# Fitting a Helical Minibinder to a DUF423 Protein

The site on this DUF423 domain-containing protein is a long, largely hydrophobic helical surface with lysines and polar residues at its edges. Nonpolar side chains offer few directional bonds, so a binder must match their shape while also accommodating the charged rim.

Target sequence: MAHYKKWIFIGGFFGFTGVALGAFGAHIISGKIPENLYDAYKTGILYHLIHSVIIIAIGFSSSKDFNTSAFYFSIGIILFSFSLYIYSLTGNTSFTIITPFGGVSFLLGWITLMWKAISKR

The starting design is a 67-residue minibinder with an N-terminal loop and two helices.

Starting sequence: WFDDFLDDDDFMDDLIKLTKEDFEIMFDLMEKFLDENGDDDDPKTKFAKGALKALKDVVDTLFDKAN

Predicted complex (target, then binder):
């Protein structure tokens, strides 16, 4: 499978899981955990879905120039959103240590995106 | 440099595998949450458990065909 199609697959899978986890949150989790934990879960969903779309967009560009950004966005979802899901569902605050590193990964994704856009000239 | 590393097919396949492993962790947590907070006699709980099983089967099939 070509690399740009692999990014479409990864982004599509994150989109798919984001919808599934969102539905689980709204219908199963809501009202069964403290409000602050559910707010963390919803924040995880928001960042998960937004960045899945960007990964897909990079895949459709068919350009290797943005692969670094797609990687950082993927790592961001894994570290930021999933740590918030684990925190919200278990109450284990140890995983919240990981969340800022996911946020940094998202920021690196956006910075490298802009850098590569300028450098392509 | 880092872009050349990302061009490696083995690295990309490992990233795809990692995304499946993350879902499997979340699937286990979702299932555990239902077991701890759901009433097995409640139709809503039964539907959610069936939906999770179907979801995992779809994911497993999708990743088998991607290889």
């Amino acid at each position: 499978m070509a690399h740009y199609k692999k990014w479409i697959f990864i982004g599509g899978f994150f989109g798919f899981t984001g919808v599934a986890l969102g539905a689980f949150g709204a219908h199963i989790i809501s009202g069964k955990i403290p409000e602050n934990l559910y707010d963390a879960y919803k924040t995880g969903i928001l960042y998960h879905l937004i960045h899945s779309v960007i990964i897909i967009a990079i895949g459709f560009s068919s350009s290797k120039d943005f692969n670094t950004s797609a990687f950082y966005f993927s790592i961001g979802i894994i570290l930021f959103s999933f740590s918030l899901y684990i925190y919200s569902l278990t109450g284990n605050t140890s995983f919240t240590i990981i969340t800022p590193f996911g946020g940094v990964s998202f920021l690196l994704g956006w910075i490298t995106l802009m850098w590569k856009a300028i450098s392509k000239r | 440099w880092f872009d050349d590393f990302l061009d490696d097919d083995d690295f990309m396949d490992d990233l795809i595998k990692l995304t499946k492993e993350d879902f499997e962790i979340m699937f286990d947590l979702m299932e555990k949450f239902l077991d701890e907070n759901g009433d097995d006699d409640d139709p809503k709980t039964k539907f959610a458990k069936g939906a999770l099983k179907a979801l995992k089967d779809v994911v497993d099939t999708l990743f088998d065909k991607a290889n």

All structures and binding changes described here come from calculations on predicted interfaces, not from measurement. Each variant is built from, and compared with, the best design so far, called the incumbent.

## The middle of helix 1

Thr19Ile replaces a binder threonine lying against target Phe13 and Phe14. Predicted affinity increases, and the variant becomes the incumbent. Isoleucine keeps both contacts and reaches target Ile10, while nearby packing rearranges. It retains threonine's branched shape without the hydroxyl, which probably suits these nonpolar surroundings.

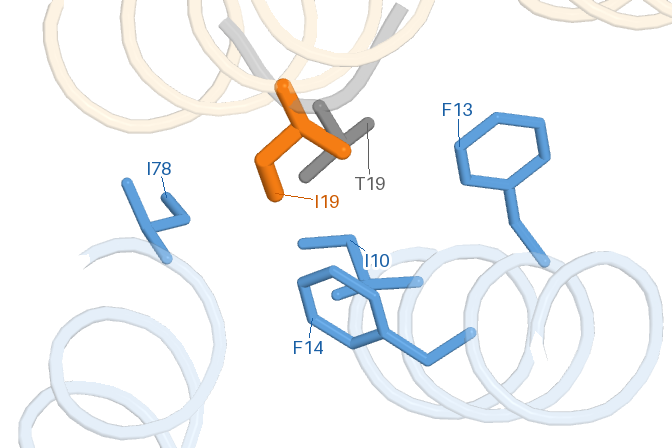
Thr19Ile, with the old side chain gray, the new one orange, and target Ile10, Phe13, Phe14 and Ile78 blue. These views use one predicted model apiece and draw its polar contacts as dashes; the text counts only contacts that most of the models share.

Asp22Tyr/Leu62Ile changes residues touching target Phe82 and Phe9, respectively. The pair is predicted to bind more weakly and is dropped. The tyrosine adds target Ile78, but binder Phe33 and Leu34 lose target Ile28. Either mutation could be responsible.

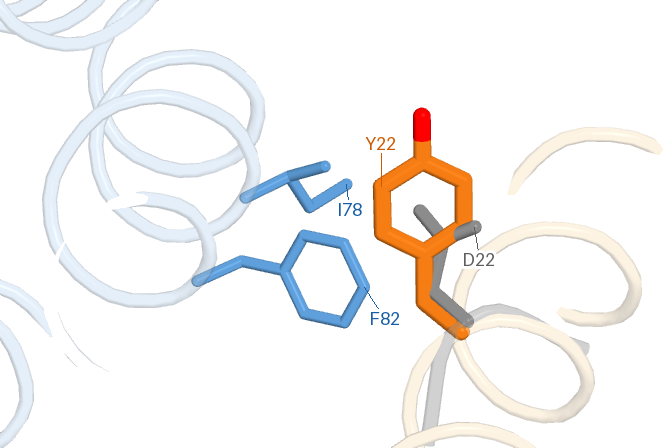
Asp22Tyr beside target Ile78 and Phe82.

Phe23Leu alters a ring that contacts target Phe13, Phe14, Thr17, His48 and Phe82. The calculation disfavors it, so the incumbent stands. The variant cannot be placed reliably on the target, leaving its contacts unknown; leucine may be too small to span this patch.

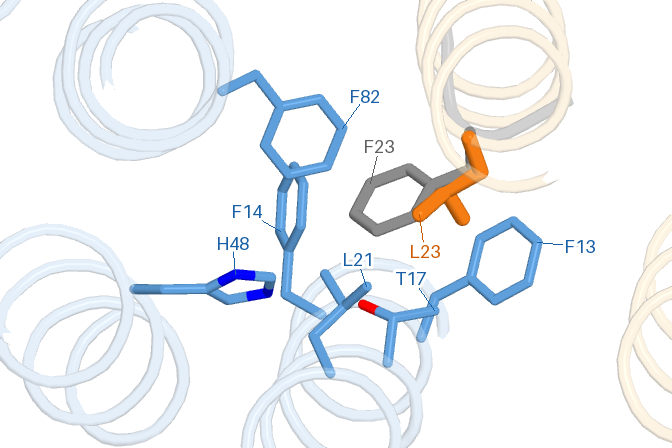
Phe23Leu among target Phe13, Phe14, Thr17, Leu21, His48 and Phe82.

Met26Leu exchanges a side chain resting on target Leu21, Phe82 and Tyr85. Predicted affinity is essentially unchanged, and methionine stays. Leucine meets the same partners, suggesting that either aliphatic shape can serve here.

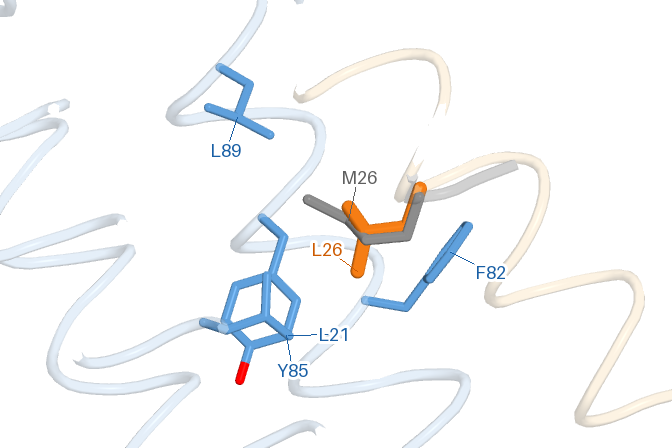
Met26Leu with target Leu21, Phe82, Tyr85 and Leu89.

Phe23Trp/Ala66Leu changes the ring beside target Phe13 and Thr17, together with an alanine touching target Phe9. This variant is predicted to bind more tightly, and both mutations are carried forward. Tryptophan trades target Phe14, His48 and Phe82 for Leu21, while leucine adds target Met1. Larger nonpolar surfaces may help, although their contributions cannot be separated.

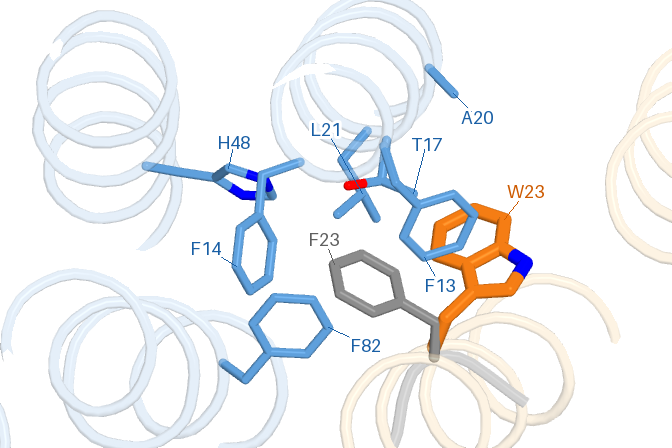
Phe23Trp among target Phe13, Phe14, Thr17, Ala20, Leu21, His48 and Phe82.

## The loop and the length of helix 1

Asp7Glu lengthens a loop residue that forms a salt bridge with target Lys64 and a backbone hydrogen bond to target His3. The calculation shows no clear preference, and aspartate is retained. Both interactions persist, presumably because the charge is conserved and the loop accommodates the extra length.

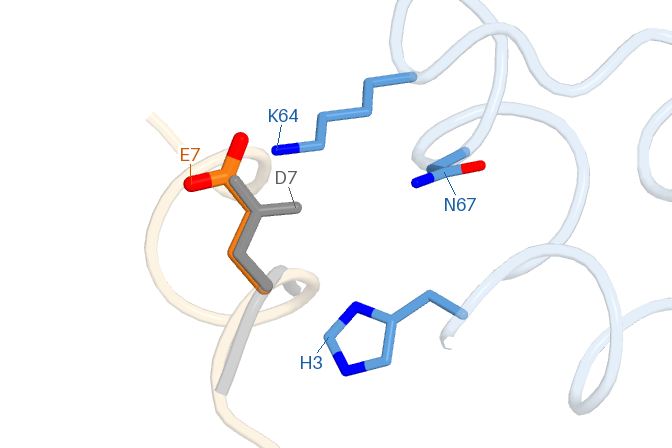
Asp7Glu near target His3, Lys64 and Asn67.

Met30Ala shortens a side chain lying across target Leu21 and Phe24. It is expected to reduce affinity and is not kept. Alanine reaches only Phe24, probably leaving hydrophobic surface poorly covered.

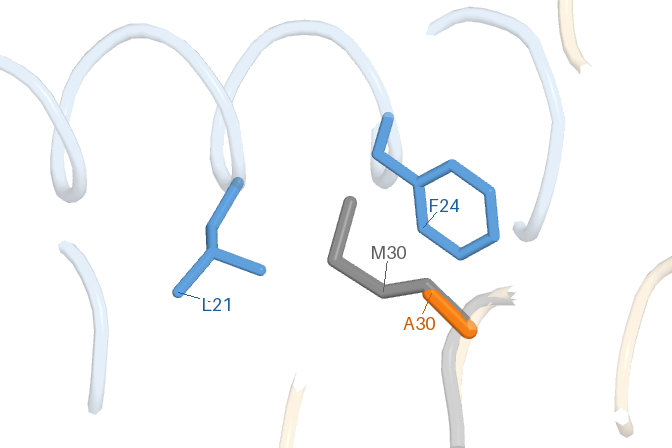
Met30Ala beside target Leu21 and Phe24.

Asp22Ala removes a carboxylate next to target Phe82. Predicted affinity stays about level, so the incumbent remains. Alanine touches both Ile78 and Phe82 of the target, and the charge appears dispensable in this particular design.

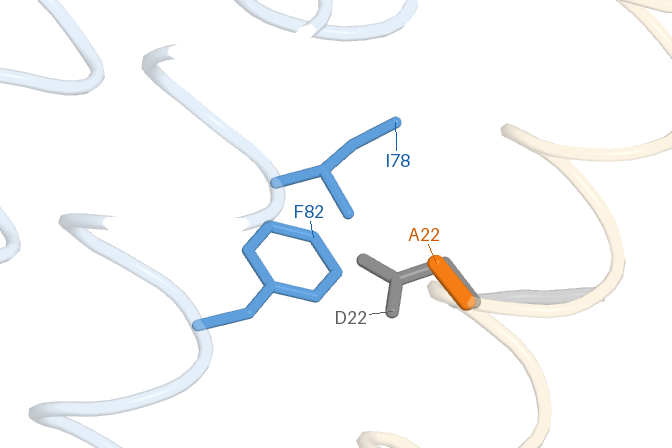
Asp22Ala beside target Ile78 and Phe82.

## The shared face of the two helices

Leu55Tyr changes a helix 2 residue contacting target Phe16 and Ala20. The variant is expected to be a stronger binder and becomes the incumbent. Tyrosine keeps the same partners, while binder Trp23 shifts from target Leu21 to Ala20 and binder Met26 picks up Leu21. The broader ring may fit the target's phenylalanine better, or the benefit may lie in this repacking.

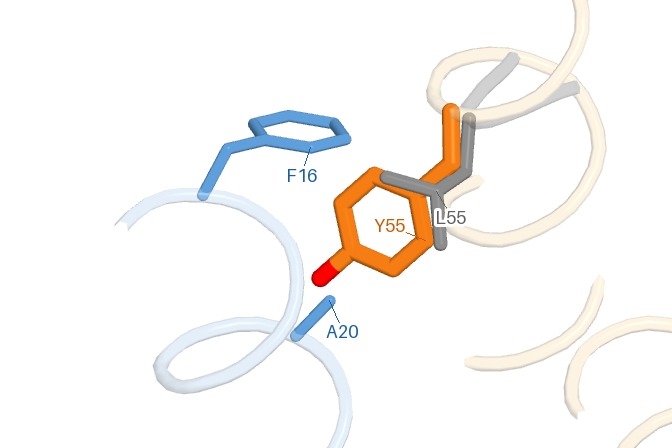
Leu55Tyr against target Phe16 and Ala20.

Met30Ala is now made in the tyrosine-bearing incumbent, where methionine still spans target Leu21 and Phe24. Predicted affinity decreases, and methionine is retained. Alanine again loses Leu21; binder Trp23 regains that contact at the expense of target Ala20, apparently without compensating.

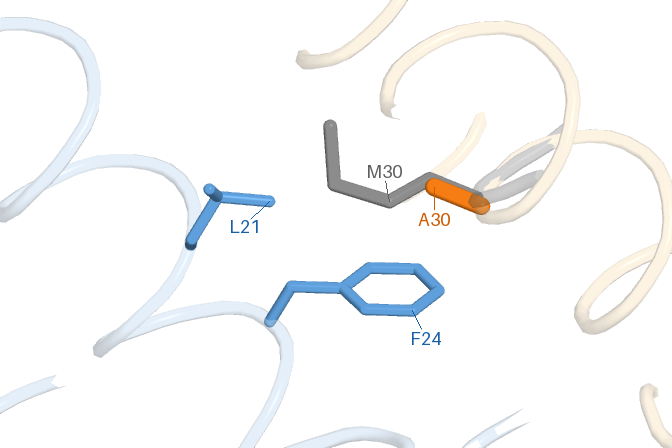
Met30Ala with target Leu21 and Phe24.

Leu18His/Val59Met alters a leucine on target Ile78 and a valine on target Phe13 and Phe16. The pair is strongly disfavored by the calculation and discarded. Histidine only grazes Ile78, methionine loses Phe16, and the salt bridge from binder Asp9 to target Lys6 disappears. Added polarity at one position or poor fit at the other could explain the result.

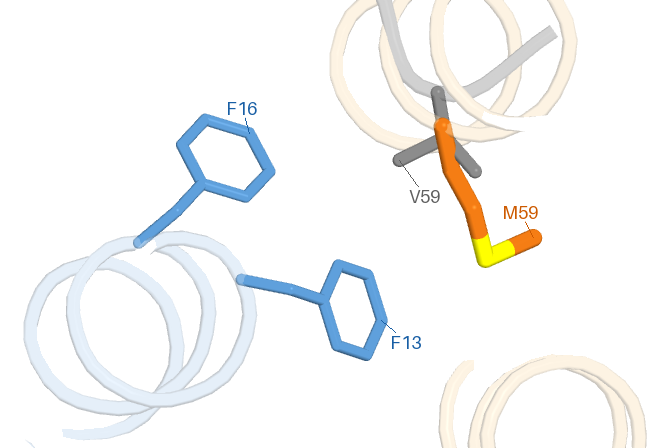
Val59Met beside target Phe13 and Phe16.

## The flanks of helix 1

Leu15Phe/Phe33Tyr changes a leucine touching target Trp7 and Phe71, and a ring among target Phe24, Ile28, Ile29, Lys32, Ile33 and Leu89. The combination is expected to enhance affinity, and both mutations join the incumbent. Binder Phe15 adds target Ser74 and Ile75, whereas binder Tyr33 keeps only target Phe24, Ile28 and Leu89. Fuller packing at position 15 is a plausible cause, but this pair does not isolate it.

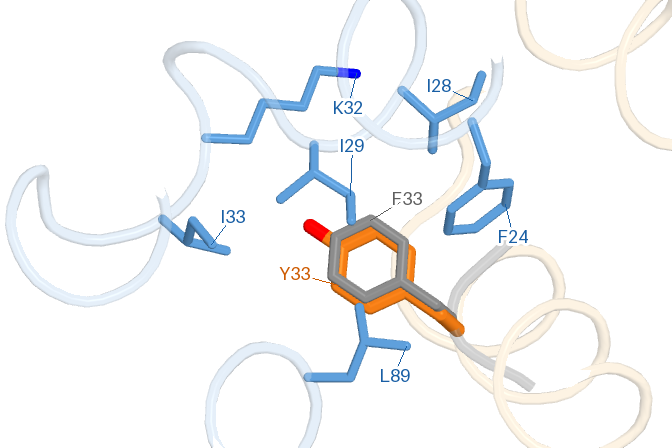
Phe33Tyr among target Phe24, Ile28, Ile29, Lys32, Ile33 and Leu89.

Glu31Leu replaces a glutamate with no persistent target contact. The variant is predicted to bind more weakly and is set aside. Leucine finds no steady partner either, and the small contact changes elsewhere offer no clear explanation.

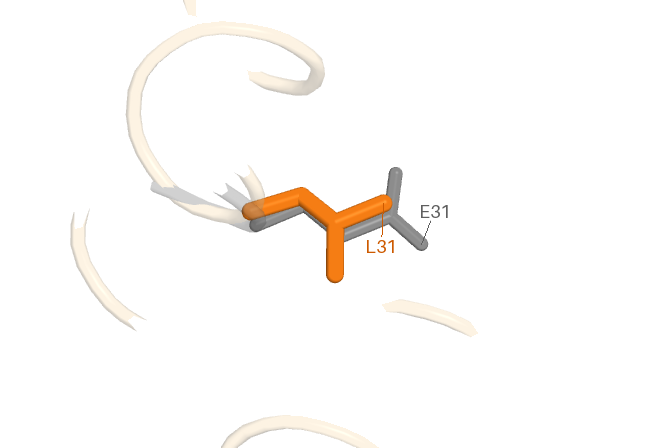
Glu31Leu, with no target residue near enough to be drawn.

## The acidic loop and the central patch

Asp22Ala/Met30Ala trims an aspartate now touching target Ile78 and Phe82, and the methionine on target Leu21 and Phe24. Predicted affinity decreases sharply, and neither mutation is kept. Binder Ala22 preserves its partners, but binder positions 26 and 30 both lose target Leu21. Thinner central packing probably contributes.

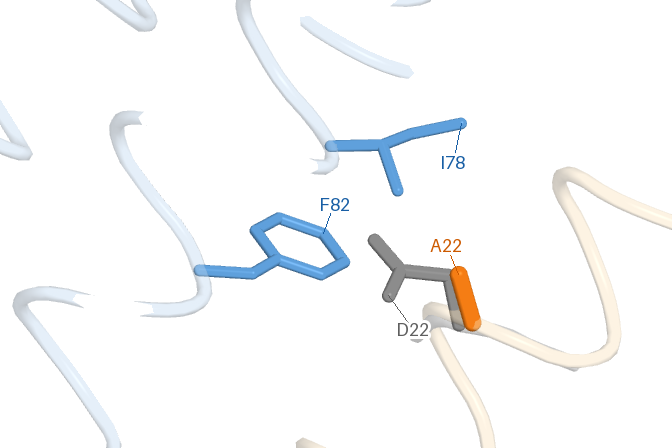
Asp22Ala with target Ile78 and Phe82.

Asp7Glu revisits the loop aspartate, whose contact is now just the salt bridge to target Lys64. Expected affinity is about the same, and the incumbent stands. Glutamate preserves the bridge, again suggesting that either acid serves.

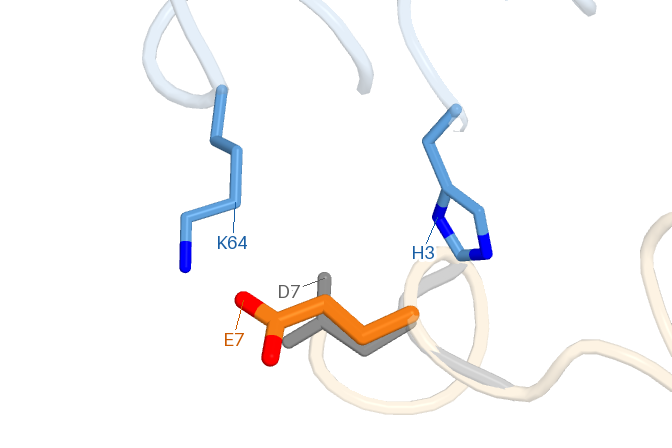
Asp7Glu near target His3 and Lys64.

Asp22Ala is next made alone, at the position against target Ile78 and Phe82. It is predicted to bind far more weakly and is rejected. Alanine retains both contacts, but binder Trp23 loses target Ala20, binder Met26 loses target Leu21, and the loop contacts shift. Because this mutation is neutral before positions 15, 33 and 55 change, its cost seems to depend on the surrounding sequence. Its own contacts do not explain the difference.

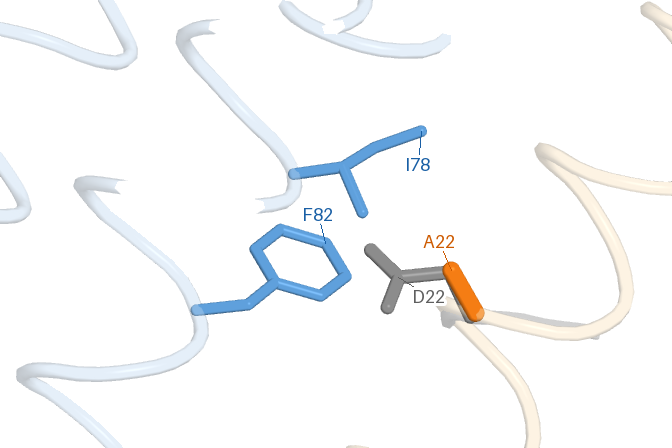
Asp22Ala against target Ile78 and Phe82.

Asp3Asn/Asp9Gly replaces two acids: the first hydrogen-bonds to target Thr68, and the second hydrogen-bonds to target His3 and pairs with target Lys6. The calculation strongly disfavors the variant, so both aspartates stay. Asparagine keeps its bond and adds others to the target backbone at Lys64 and Thr68, but glycine merely brushes Lys6. Lost polar interactions or a more flexible start to helix 1 may be responsible, though neither mutation is tested alone.

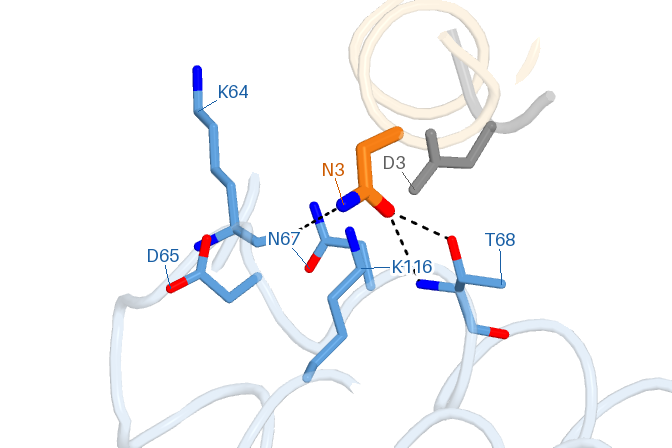
Asp3Asn near target Lys64, Asp65, Asn67, Thr68 and Lys116.

## Around target Phe9 and Trp7

Leu62Tyr changes a helix 2 residue in marginal contact with target Phe9. The variant is expected to be a much weaker binder and is not adopted. Tyrosine settles against Phe9, but binder Ile16 loses that ring, and binder Trp23 and Met26 lose target Ala20 and Leu21, respectively. The added bulk may displace existing packing.

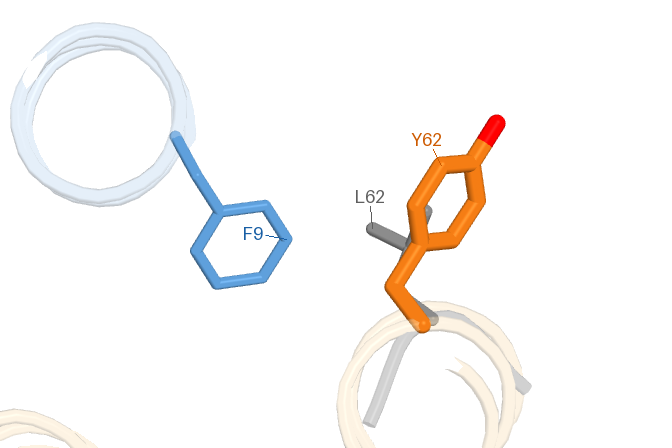
Leu62Tyr beside target Phe9.

Phe15Ser replaces the ring lying among target Trp7, Phe71, Ser74 and Ile75. Predicted affinity decreases greatly, and phenylalanine stays. Serine makes no lasting target contact, probably because it is too short and polar for this largely hydrophobic patch.

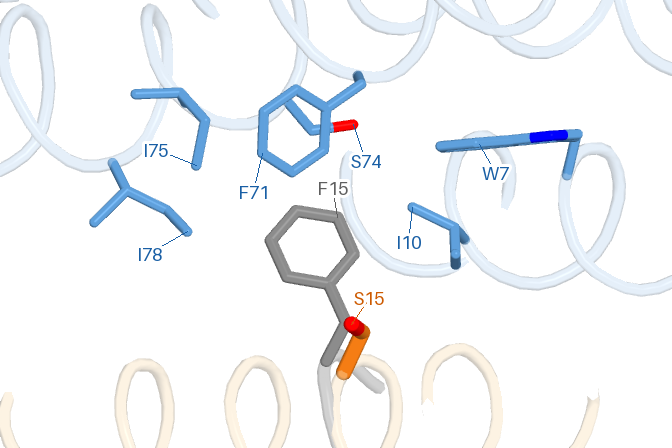
Phe15Ser among target Trp7, Ile10, Phe71, Ser74, Ile75 and Ile78.

## The interface as a whole

The best design carries Leu15Phe/Thr19Ile/Phe23Trp/Phe33Tyr/Leu55Tyr/Ala66Leu. It is predicted to bind far more tightly than the starting design, through a confidently modelled interface.

Final sequence: WFDDFLDDDDFMDDFIKLIKEDWEIMFDLMEKYLDENGDDDDPKTKFAKGALKAYKDVVDTLFDKLN

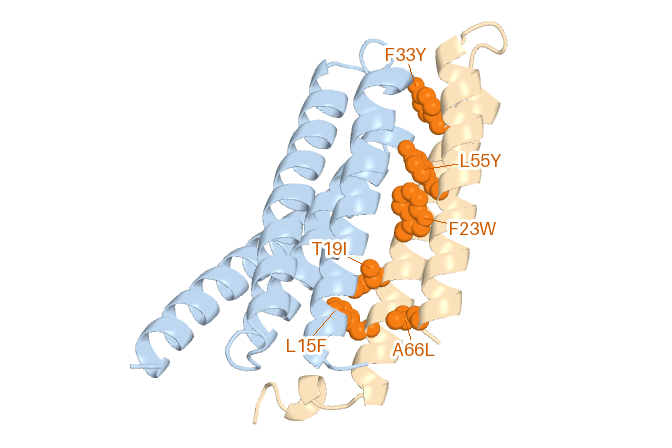
The final complex, with the target pale blue, the binder pale orange and the mutated side chains as orange spheres.

The predictions favor a continuous hydrophobic stripe along binder helix 1: an aromatic ring at 15, a branched nonpolar residue at 19, a large aromatic at 23, methionine or leucine at 26, and a side chain at 30 long enough to reach target Leu21. On helix 2, they favor tyrosine at 55 against target Phe16. Binder Tyr33 and Leu66 cover outlying patches, although each is supported only as part of a pair. At the rim, the favored design keeps acids at binder positions 7, 9 and 13 facing target lysines, with binder Asp3 bonded to target Thr68.

The calculation disfavors shrinking binder residues 15, 23 or 30, placing tyrosine at 62 or leucine at 31, and the pairs Leu18His/Val59Met and Asp3Asn/Asp9Gly. It also favors keeping binder Asp22 in the final design, a reminder that a mutation tolerated in one sequence can be costly in another.